The binder covered a two-part surface on a DUF6950 domain-containing protein from Brevundimonas: one face of the N-terminal helix and an adjoining, largely hydrophobic patch made mostly of loops. The starting design, an 88-residue minibinder, met this surface with its second and third helices. All structures and binding effects were computed, not measured.

Target sequence: MARETIRREAAVRACMARFNGKELRYGVADCVRLVGHSMHKLGVGAPLLKGVRYRSELGAAKALKGLGFADLAEAVDALGFVRIGAAMAWPGDIIAGPSREDGPFRLALSVAHEYGAVRTLAFGPTPDGRVICGVGKPDLSHPDVIAWRVAHG

Starting binder sequence: MMSEAEKFEKEFDELFKELEEILKEVSKVISKEKLDEFEYIYRHSKNSWKVFKEFISKHGGSFIEGVRDFFNRLKEFYEFLKEILRKN

A model of the two together, with the target as the first chain:
Amino acid sequence: MARETIRREAAVRACMARFNGKELRYGVADCVRLVGHSMHKLGVGAPLLKGVRYRSELGAAKALKGLGFADLAEAVDALGFVRIGAAMAWPGDIIAGPSREDGPFRLALSVAHEYGAVRTLAFGPTPDGRVICGVGKPDLSHPDVIAWRVAHG
Amino acid sequence: MMSEAEKFEKEFDELFKELEEILKEVSKVISKEKLDEFEYIYRHSKNSWKVFKEFISKHGGSFIEGVRDFFNRLKEFYEFLKEILRKN
């Protein structure tokens, strides 16, 4: 029980150590790999785009469609995680929200940094035009927000 | 009569005080590496509660289940620290 809390905090620390401050590079350091690292540290799940190389947002979208998924939420559902209210999220859980751009993805993934997903670790824009992984406050009231418990049933 | 939000704030304040006190005692019987890990959890949770309070203040009681769950996770962490002391 408390072992779960300790594991989740360690997973978030590991995600922060690997991704915080990193610039977005599709197929190297992106939201798919970020949530994958959380799942890896929690000992559950599998890579969302396993066995597929991609180097661009369009390439990632083609990979997703090639695996048979309409969007990233469908891919996360297929891992068997249960959807939860965002306020019920634990550190390390997966959060989806609206994508920032006119790109092929409707949704972007992030990792809950705290309980209640009141802050998330996510790739986001900076004033100089770069997209950097950092901790921020999501709009949890947005209708496109989805959260999953990263755990086996 | 206190509102539910005021009750949660009081309960969290008391739990964080208890966590701070028990961590001082636990520090005497665990490694420096484990102490760093537990102090991180304490600080991270305090920061989380500060942000969660701001969120509840803006959005009302619809998030009460999440707040209660968060409190219960912290209470389990406190009970775990008590168990460390009992075994040492």
């Amino acid at each position: 029980m408390a072992r779960e809390t300790i594991r989740r905090e360690a997973a978030v620390r590991a995600c922060m150590a690997r991704f915080n401050g990193k610039e977005l590079r599709y197929g190297v350091a992106d939201c798919v790999r970020l949530v994958g690292h959380s799942m890896h540290k929690l000992g559950v799940g599998a890579p969302l785009l396993k066995g597929v190389r991609y180097r661009s947002e369009l390439g990632a979208a083609k990979a997703l469609k090639g695996l048979g998924f309409a969007d990233l939420a469908e891919a996360v559902d297929a891992l068997g995680f249960v959807r939860i209210g965002a306020a019920m999220a634990w550190p390390g859980d997966i959060i989806a929200g609206p994508s920032r751009e006119d790109g092929p993805f409707r949704l972007a993934l992030s990792v809950a940094h705290e309980y209640g997903a009141v802050r998330t670790l996510a790739f986001g824009p900076t004033p100089d035009g770069r997209v950097i992984c950092g901790v921020g406050k999501p709009d949890l009231s947005h209708p496109d927000v989805i959260a999953w418990r990263v755990a086996h049933g | 009569m206190m509102s539910e939000a005021e009750k949660f704030e009081k309960e969290f304040d008391e739990l964080f005080k208890e966590l701070e006190e028990i961590l001082k005692e636990v520090s005497k019987v665990i490694s420096k590496e484990k102490l760093d890990e537990f102090e991180y959890i304490y600080r991270h949770s305090k920061n989380s509660w500060k942000v969660f309070k701001e969120f509840i203040s803006k959005h009302g009681g619809s998030f009460i289940e999440g707040v209660r769950d968060f409190f219960n996770r912290l209470k389990e962490f406190y009970e775990f620290l008590k168990e460390i002391l009992r075994k040492n």

## Variant 1

With Glu37→Leu + Tyr40→Phe, predicted affinity rose above that of the starting design. On binder helix 2, Glu37 had only grazed the target, whereas leucine packed against target Ala10 and Arg13. Phe40 kept the tyrosine's contact with target Arg13 and added Glu9. Nonpolar packing along these side chains may have outweighed the loss of binder Asp36's salt bridge to Arg13. This variant became the parent sequence.

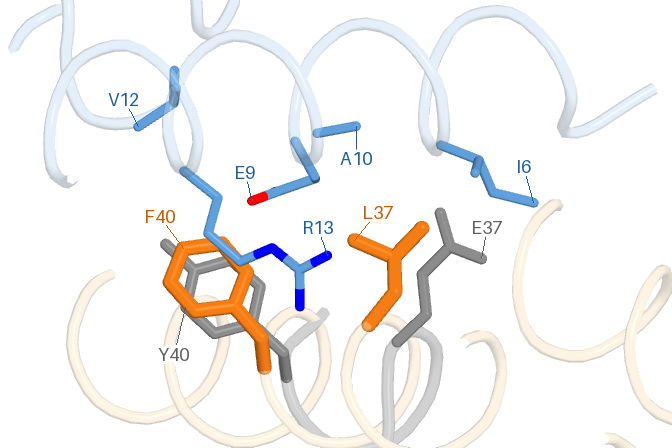
Glu37→Leu + Tyr40→Phe, with old side chains in gray, new ones in orange, and target Ile6, Glu9, Ala10, Val12 and Arg13 in blue. Dashes in these pictures mark polar contacts in a single prediction; the text counts only contacts that most of the models share.

## Variant 2

The Phe63→Ile + Arg73→Asn + Phe77→Lys + Phe80→Leu variant looked, as modelled, like a far worse binder than the parent sequence. On helix 3, Ile63 lost the ring's contacts with target Ala87, Gly116, Val118 and Leu140. Lys77 traded packing on target Ile6 for contact with Thr5 and a salt bridge to Glu9, which apparently could not offset the removal of three aromatic rings.

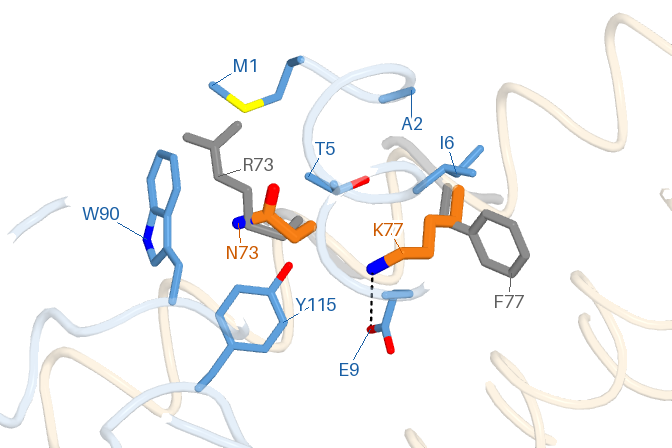
Arg73→Asn + Phe77→Lys beside target Thr5, Ile6, Glu9 and Tyr115.

## Variant 3

When it came to His44→Asn + Phe55→Ile, predicted binding stayed about where it was. Asn44 kept the hydrogen bond to target Glu9 but not those to His113, and Ile55 let go of target Val118 and Leu140. A new hydrogen bond from binder Asn47 to target Glu114 may have compensated. Neither mutation was kept.

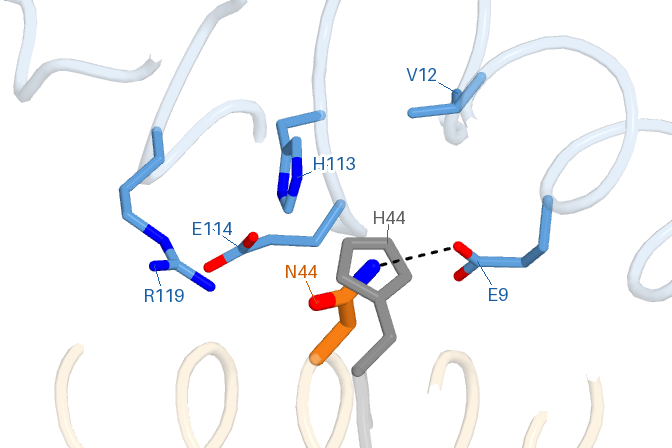
His44→Asn beside target Glu9, His113 and Glu114.

## Variant 4

Making Phe40→Trp + Phe55→Leu was predicted to leave binding essentially untouched. The larger ring at binder position 40 added target Val12, while Leu55 held target Val118 but lost Leu140. Gain and loss perhaps cancelled, and the parent sequence was retained.

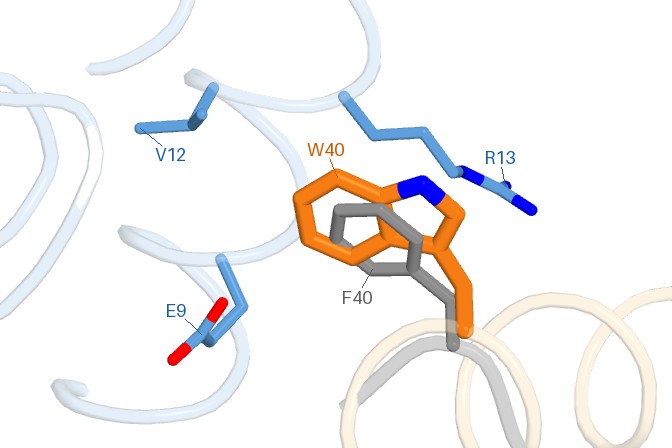
Phe40→Trp beside target Glu9, Val12 and Arg13.

## Variant 5

The Phe52→Tyr + Phe55→Asn + Gly66→Ala + Glu76→Arg variant was expected to show far weaker binding than the parent sequence. The binder sat differently, and none of the four new residues touched the target consistently. Its Phe52 and Phe55 had covered the target loop around Val118, so added polarity may have disfavored that placement, though no single mutation could be blamed.

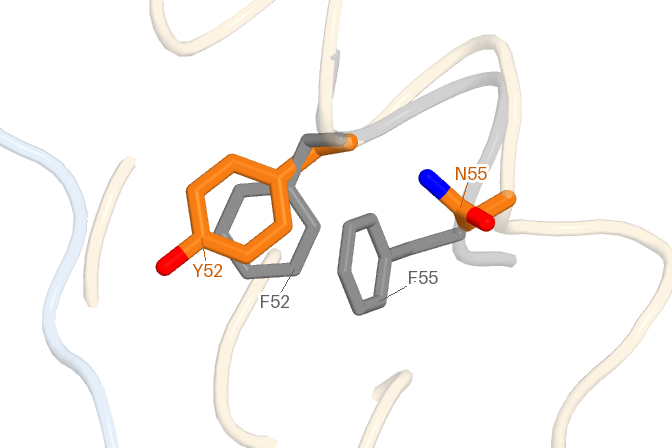
Phe52→Tyr + Phe55→Asn, with the old binder laid onto the new pose and no target residue near enough to draw.

## Variant 6

Gly66→Pro + Phe70→Leu versus the parent sequence: the variant was computed to bind tighter. On helix 3, Gly66 had merely brushed target Ala87 and Met88, whereas proline rested against target Tyr115 and Gly116. Leu70 preserved the phenylalanine's contact with Tyr115. Proline often strains a helix, but here its ring may have supplied packing that glycine could not. Both mutations, tested only as a pair, entered the parent sequence.

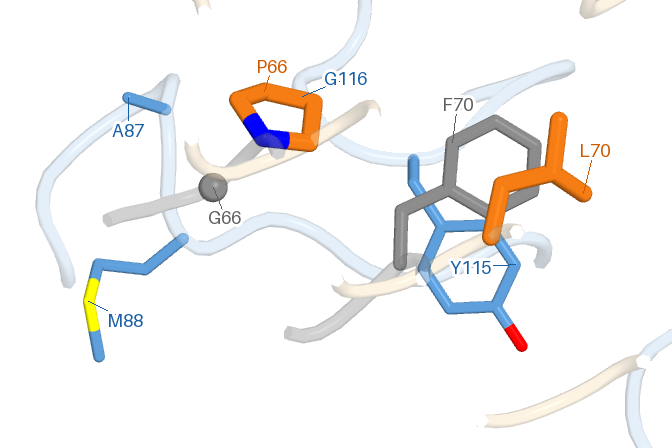
Gly66→Pro + Phe70→Leu beside target Ala87, Met88, Tyr115 and Gly116.

## Variant 7

The Glu76→Arg + Phe80→His variant's predicted affinity sank far below that of the parent sequence. Binder Glu76 had lain against target Met1, and Phe80 against target Ala2 and Ile6. The variant could not be placed reliably, leaving its contacts unknown, but the more polar histidine plausibly suited that nonpolar spot poorly.

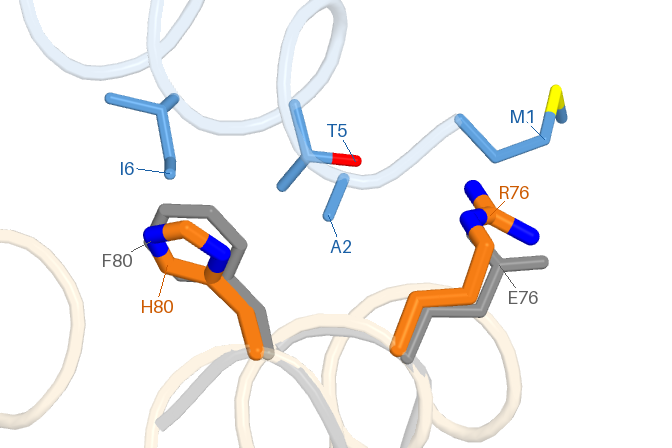
Glu76→Arg + Phe80→His laid onto the earlier pose, beside target Met1, Ala2, Thr5 and Ile6.

## Variant 8

Phe52→Met + Pro66→Leu looked like a worse binder than the parent sequence in the predictions. Binder Phe52 had contacted target Glu114, Tyr115 and Val118, while methionine scarcely reached Tyr115. Leu66 kept the proline's partners, making loss of the broad aromatic face the likelier cause.

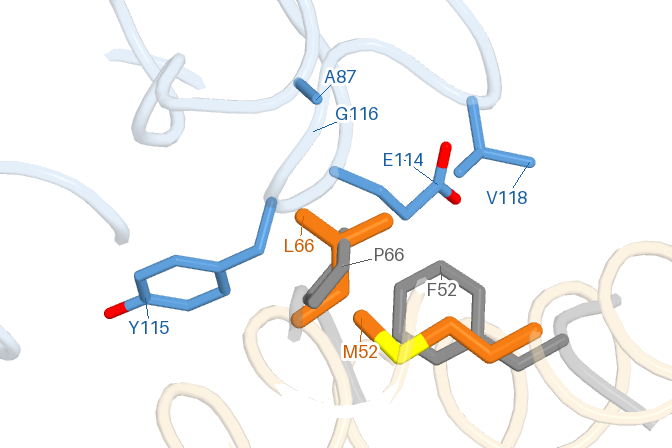
Phe52→Met + Pro66→Leu beside target Glu114, Tyr115, Gly116 and Val118.

## Variant 9

As for Asp36→Ala + Pro66→His + Leu70→Lys + Phe80→His, modelled binding got much worse. No trustworthy arrangement of the complex emerged. Three nonpolar binder residues that had covered target Tyr115, Gly116, Ala2 and Ile6 became polar or charged, and such groups were probably costly to bury there.

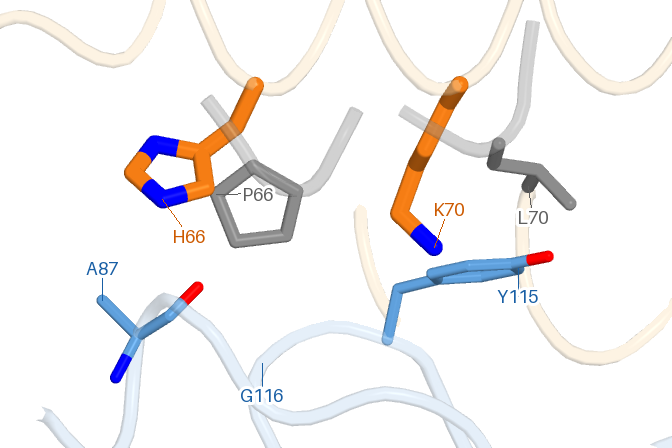
Pro66→His + Leu70→Lys laid onto the earlier pose, beside target Ala87, Tyr115 and Gly116.

## Variant 10

Introducing Asp36→Asn + Leu37→Ile + Phe40→Tyr + Arg73→Gly was predicted to compromise binding severely. Ile37 lost target Ala10 and hardly met Arg13, Tyr40 lost target Val12, and Gly73 had no side chain to lay on target Tyr115. Thinner packing on both binder helices, perhaps with glycine loosening helix 3, could explain the drop.

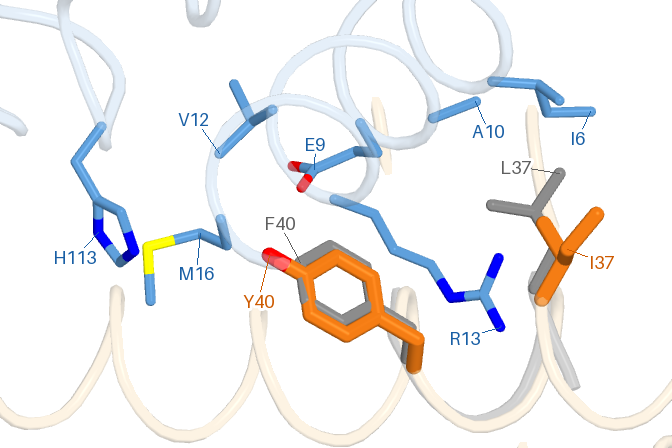
Leu37→Ile + Phe40→Tyr beside target Glu9, Ala10, Val12 and Arg13.

## Variant 11

The Phe40→Lys + Phe63→Leu + Leu70→Tyr + Phe80→Leu variant was expected to bind much more weakly than the parent sequence. Lys40 put a positive charge near target Arg13, where a ring had packed, and Leu63 fell away from target Val118. Binder positions 70 and 80 kept their partners, so repulsion and lost packing were the most visible suspects.

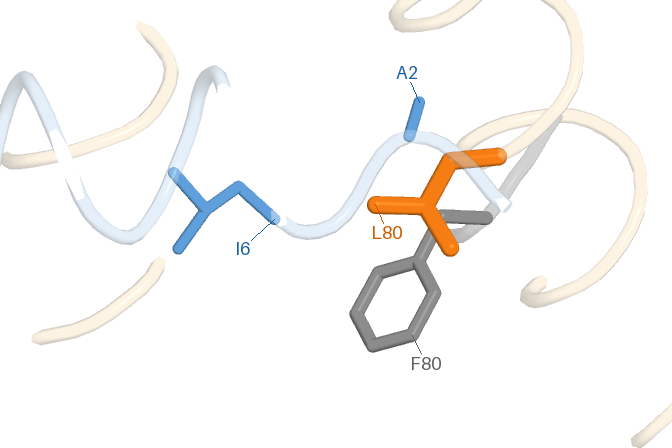
Phe80→Leu beside target Ala2 and Ile6.

## Variant 12

Met2→Lys + Val51→Ala versus the parent sequence: the two were predicted to bind about the same. Binder position 2, on helix 1, made no lasting contact with either side chain. Position 51 exchanged target Arg119 for Val118, suggesting that a small residue sufficed there. Neither mutation was carried forward.

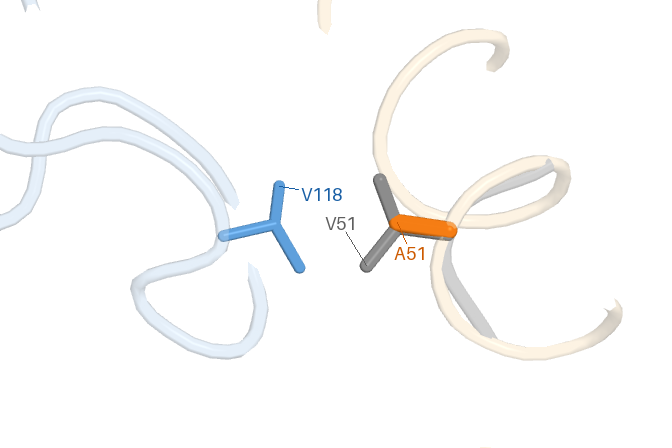
Val51→Ala beside target Val118, with the old binder laid onto the new pose.

## Variant 13

With Leu37→Gln + Phe40→Ala + Phe77→Ser + Phe80→Trp, computed affinity stayed roughly level with the parent sequence. Ala40 and Ser77 gave up most of their packing on the target helix. However, Gln37 lay along target Ile6, Glu9 and Arg13, and Trp80 covered target Arg3 as well as Ala2 and Ile6, possibly making up the difference. The parent sequence stood.

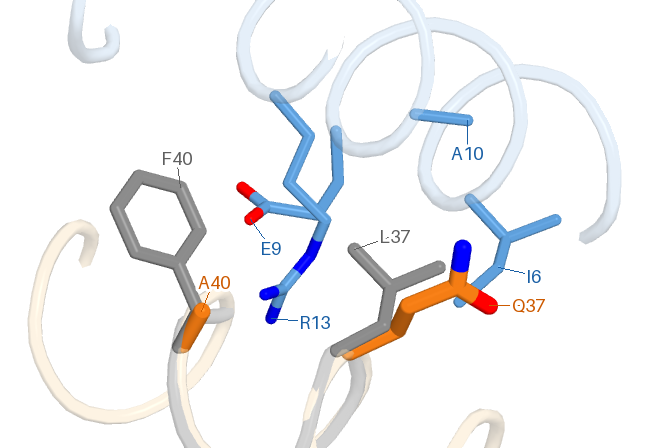
Leu37→Gln + Phe40→Ala beside target Ile6, Glu9, Ala10 and Arg13, with the old binder laid onto the new pose.

## Variant 14

The Glu33→Asp + Arg68→Gln + Glu76→Asp + Phe80→Tyr variant looked, as modelled, like a better binder than the parent sequence. Asp33 formed a salt bridge with target Arg13 that the longer glutamate had not made. Asp76 stayed on target Met1, Tyr80 stayed on target Ala2 and Ile6, and binder position 68 remained outside the interface. The new charge pair was a plausible contributor, though it was never tested alone. All four mutations joined the parent sequence.

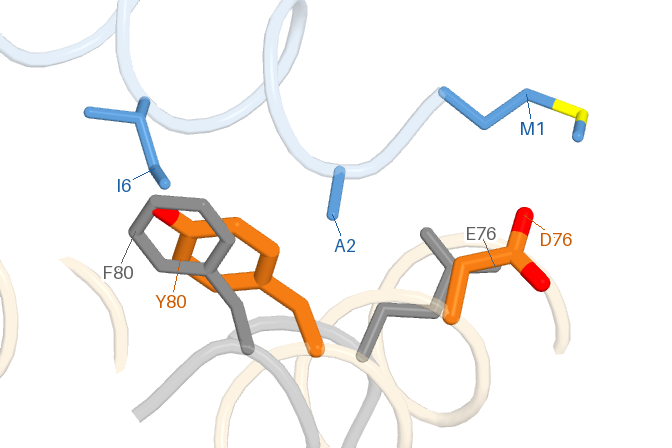
Glu76→Asp + Phe80→Tyr beside target Met1, Ala2 and Ile6.

## Variant 15

When it came to Phe77→Leu + Tyr80→Arg, predicted binding got far worse. Both binder rings had pressed on target Ile6, and without them the binder found no dependable position. A smaller side chain and a charged one presumably made poor cover for that hydrophobic residue.

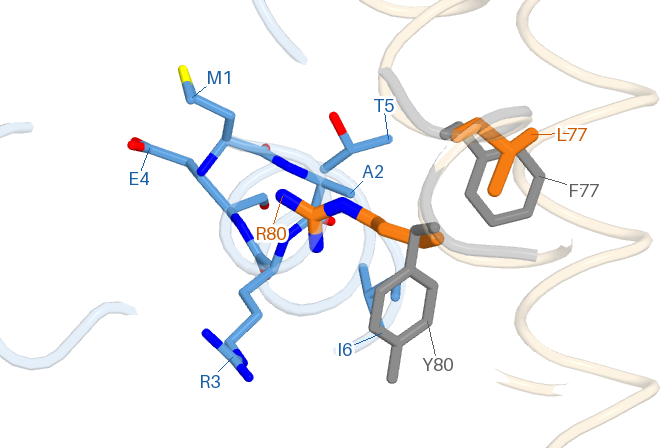
Phe77→Leu + Tyr80→Arg laid onto the earlier pose, beside target Met1 through Ile6.

## What the target wants

The best design was variant 14, predicted to bind far better than the start, with a confidently modelled interface. It carried Glu33→Asp + Glu37→Leu + Tyr40→Phe + Gly66→Pro + Arg68→Gln + Phe70→Leu + Glu76→Asp + Phe80→Tyr.

Final binder sequence: MMSEAEKFEKEFDELFKELEEILKEVSKVISKDKLDLFEFIYRHSKNSWKVFKEFISKHGGSFIEPVQDLFNRLKDFYEYLKEILRKN

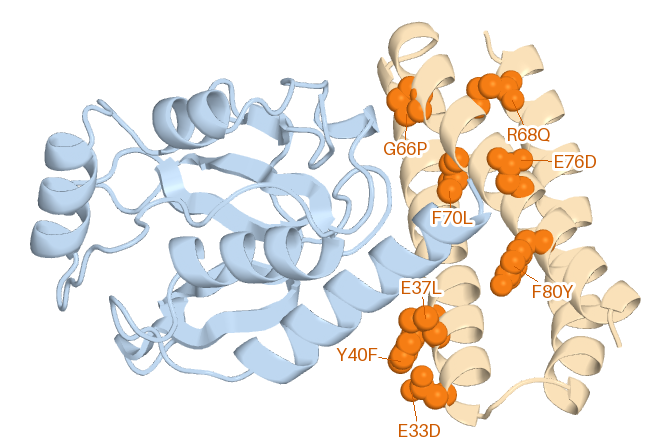
The final complex, with the target in pale blue, the binder in pale orange and side chains that differ from the start as orange spheres.

Because mutations always came in groups, preferences at single positions remain inferences. Along the target's N-terminal helix, the predictions favored binder Leu37 and Phe40 against Glu9 and Arg13, with an aspartate at binder position 33 to pair with that arginine. Over target Ala2 and Ile6, they favored a large aromatic residue at binder position 80, supported by Phe77. Small residues at 40 and 77 were tolerated alongside Gln37 and Trp80.

On the patch around target Ala87, Met88, Tyr115 and Val118, the predictions favored nonpolar cover from binder Phe52, Phe63, Pro66 and Leu70, together with the long side chain of Arg73. Binder positions 44, 51 and 55 were more forgiving, accepting asparagine, alanine, and leucine or isoleucine, respectively.

The changes to avoid, judging by the variants predicted to bind worse, were a positive charge at binder position 40, arginine at 76, polar or charged residues at 66 and 70, replacement of Phe52, Phe63 or Arg73, and leucine, histidine or arginine at 80.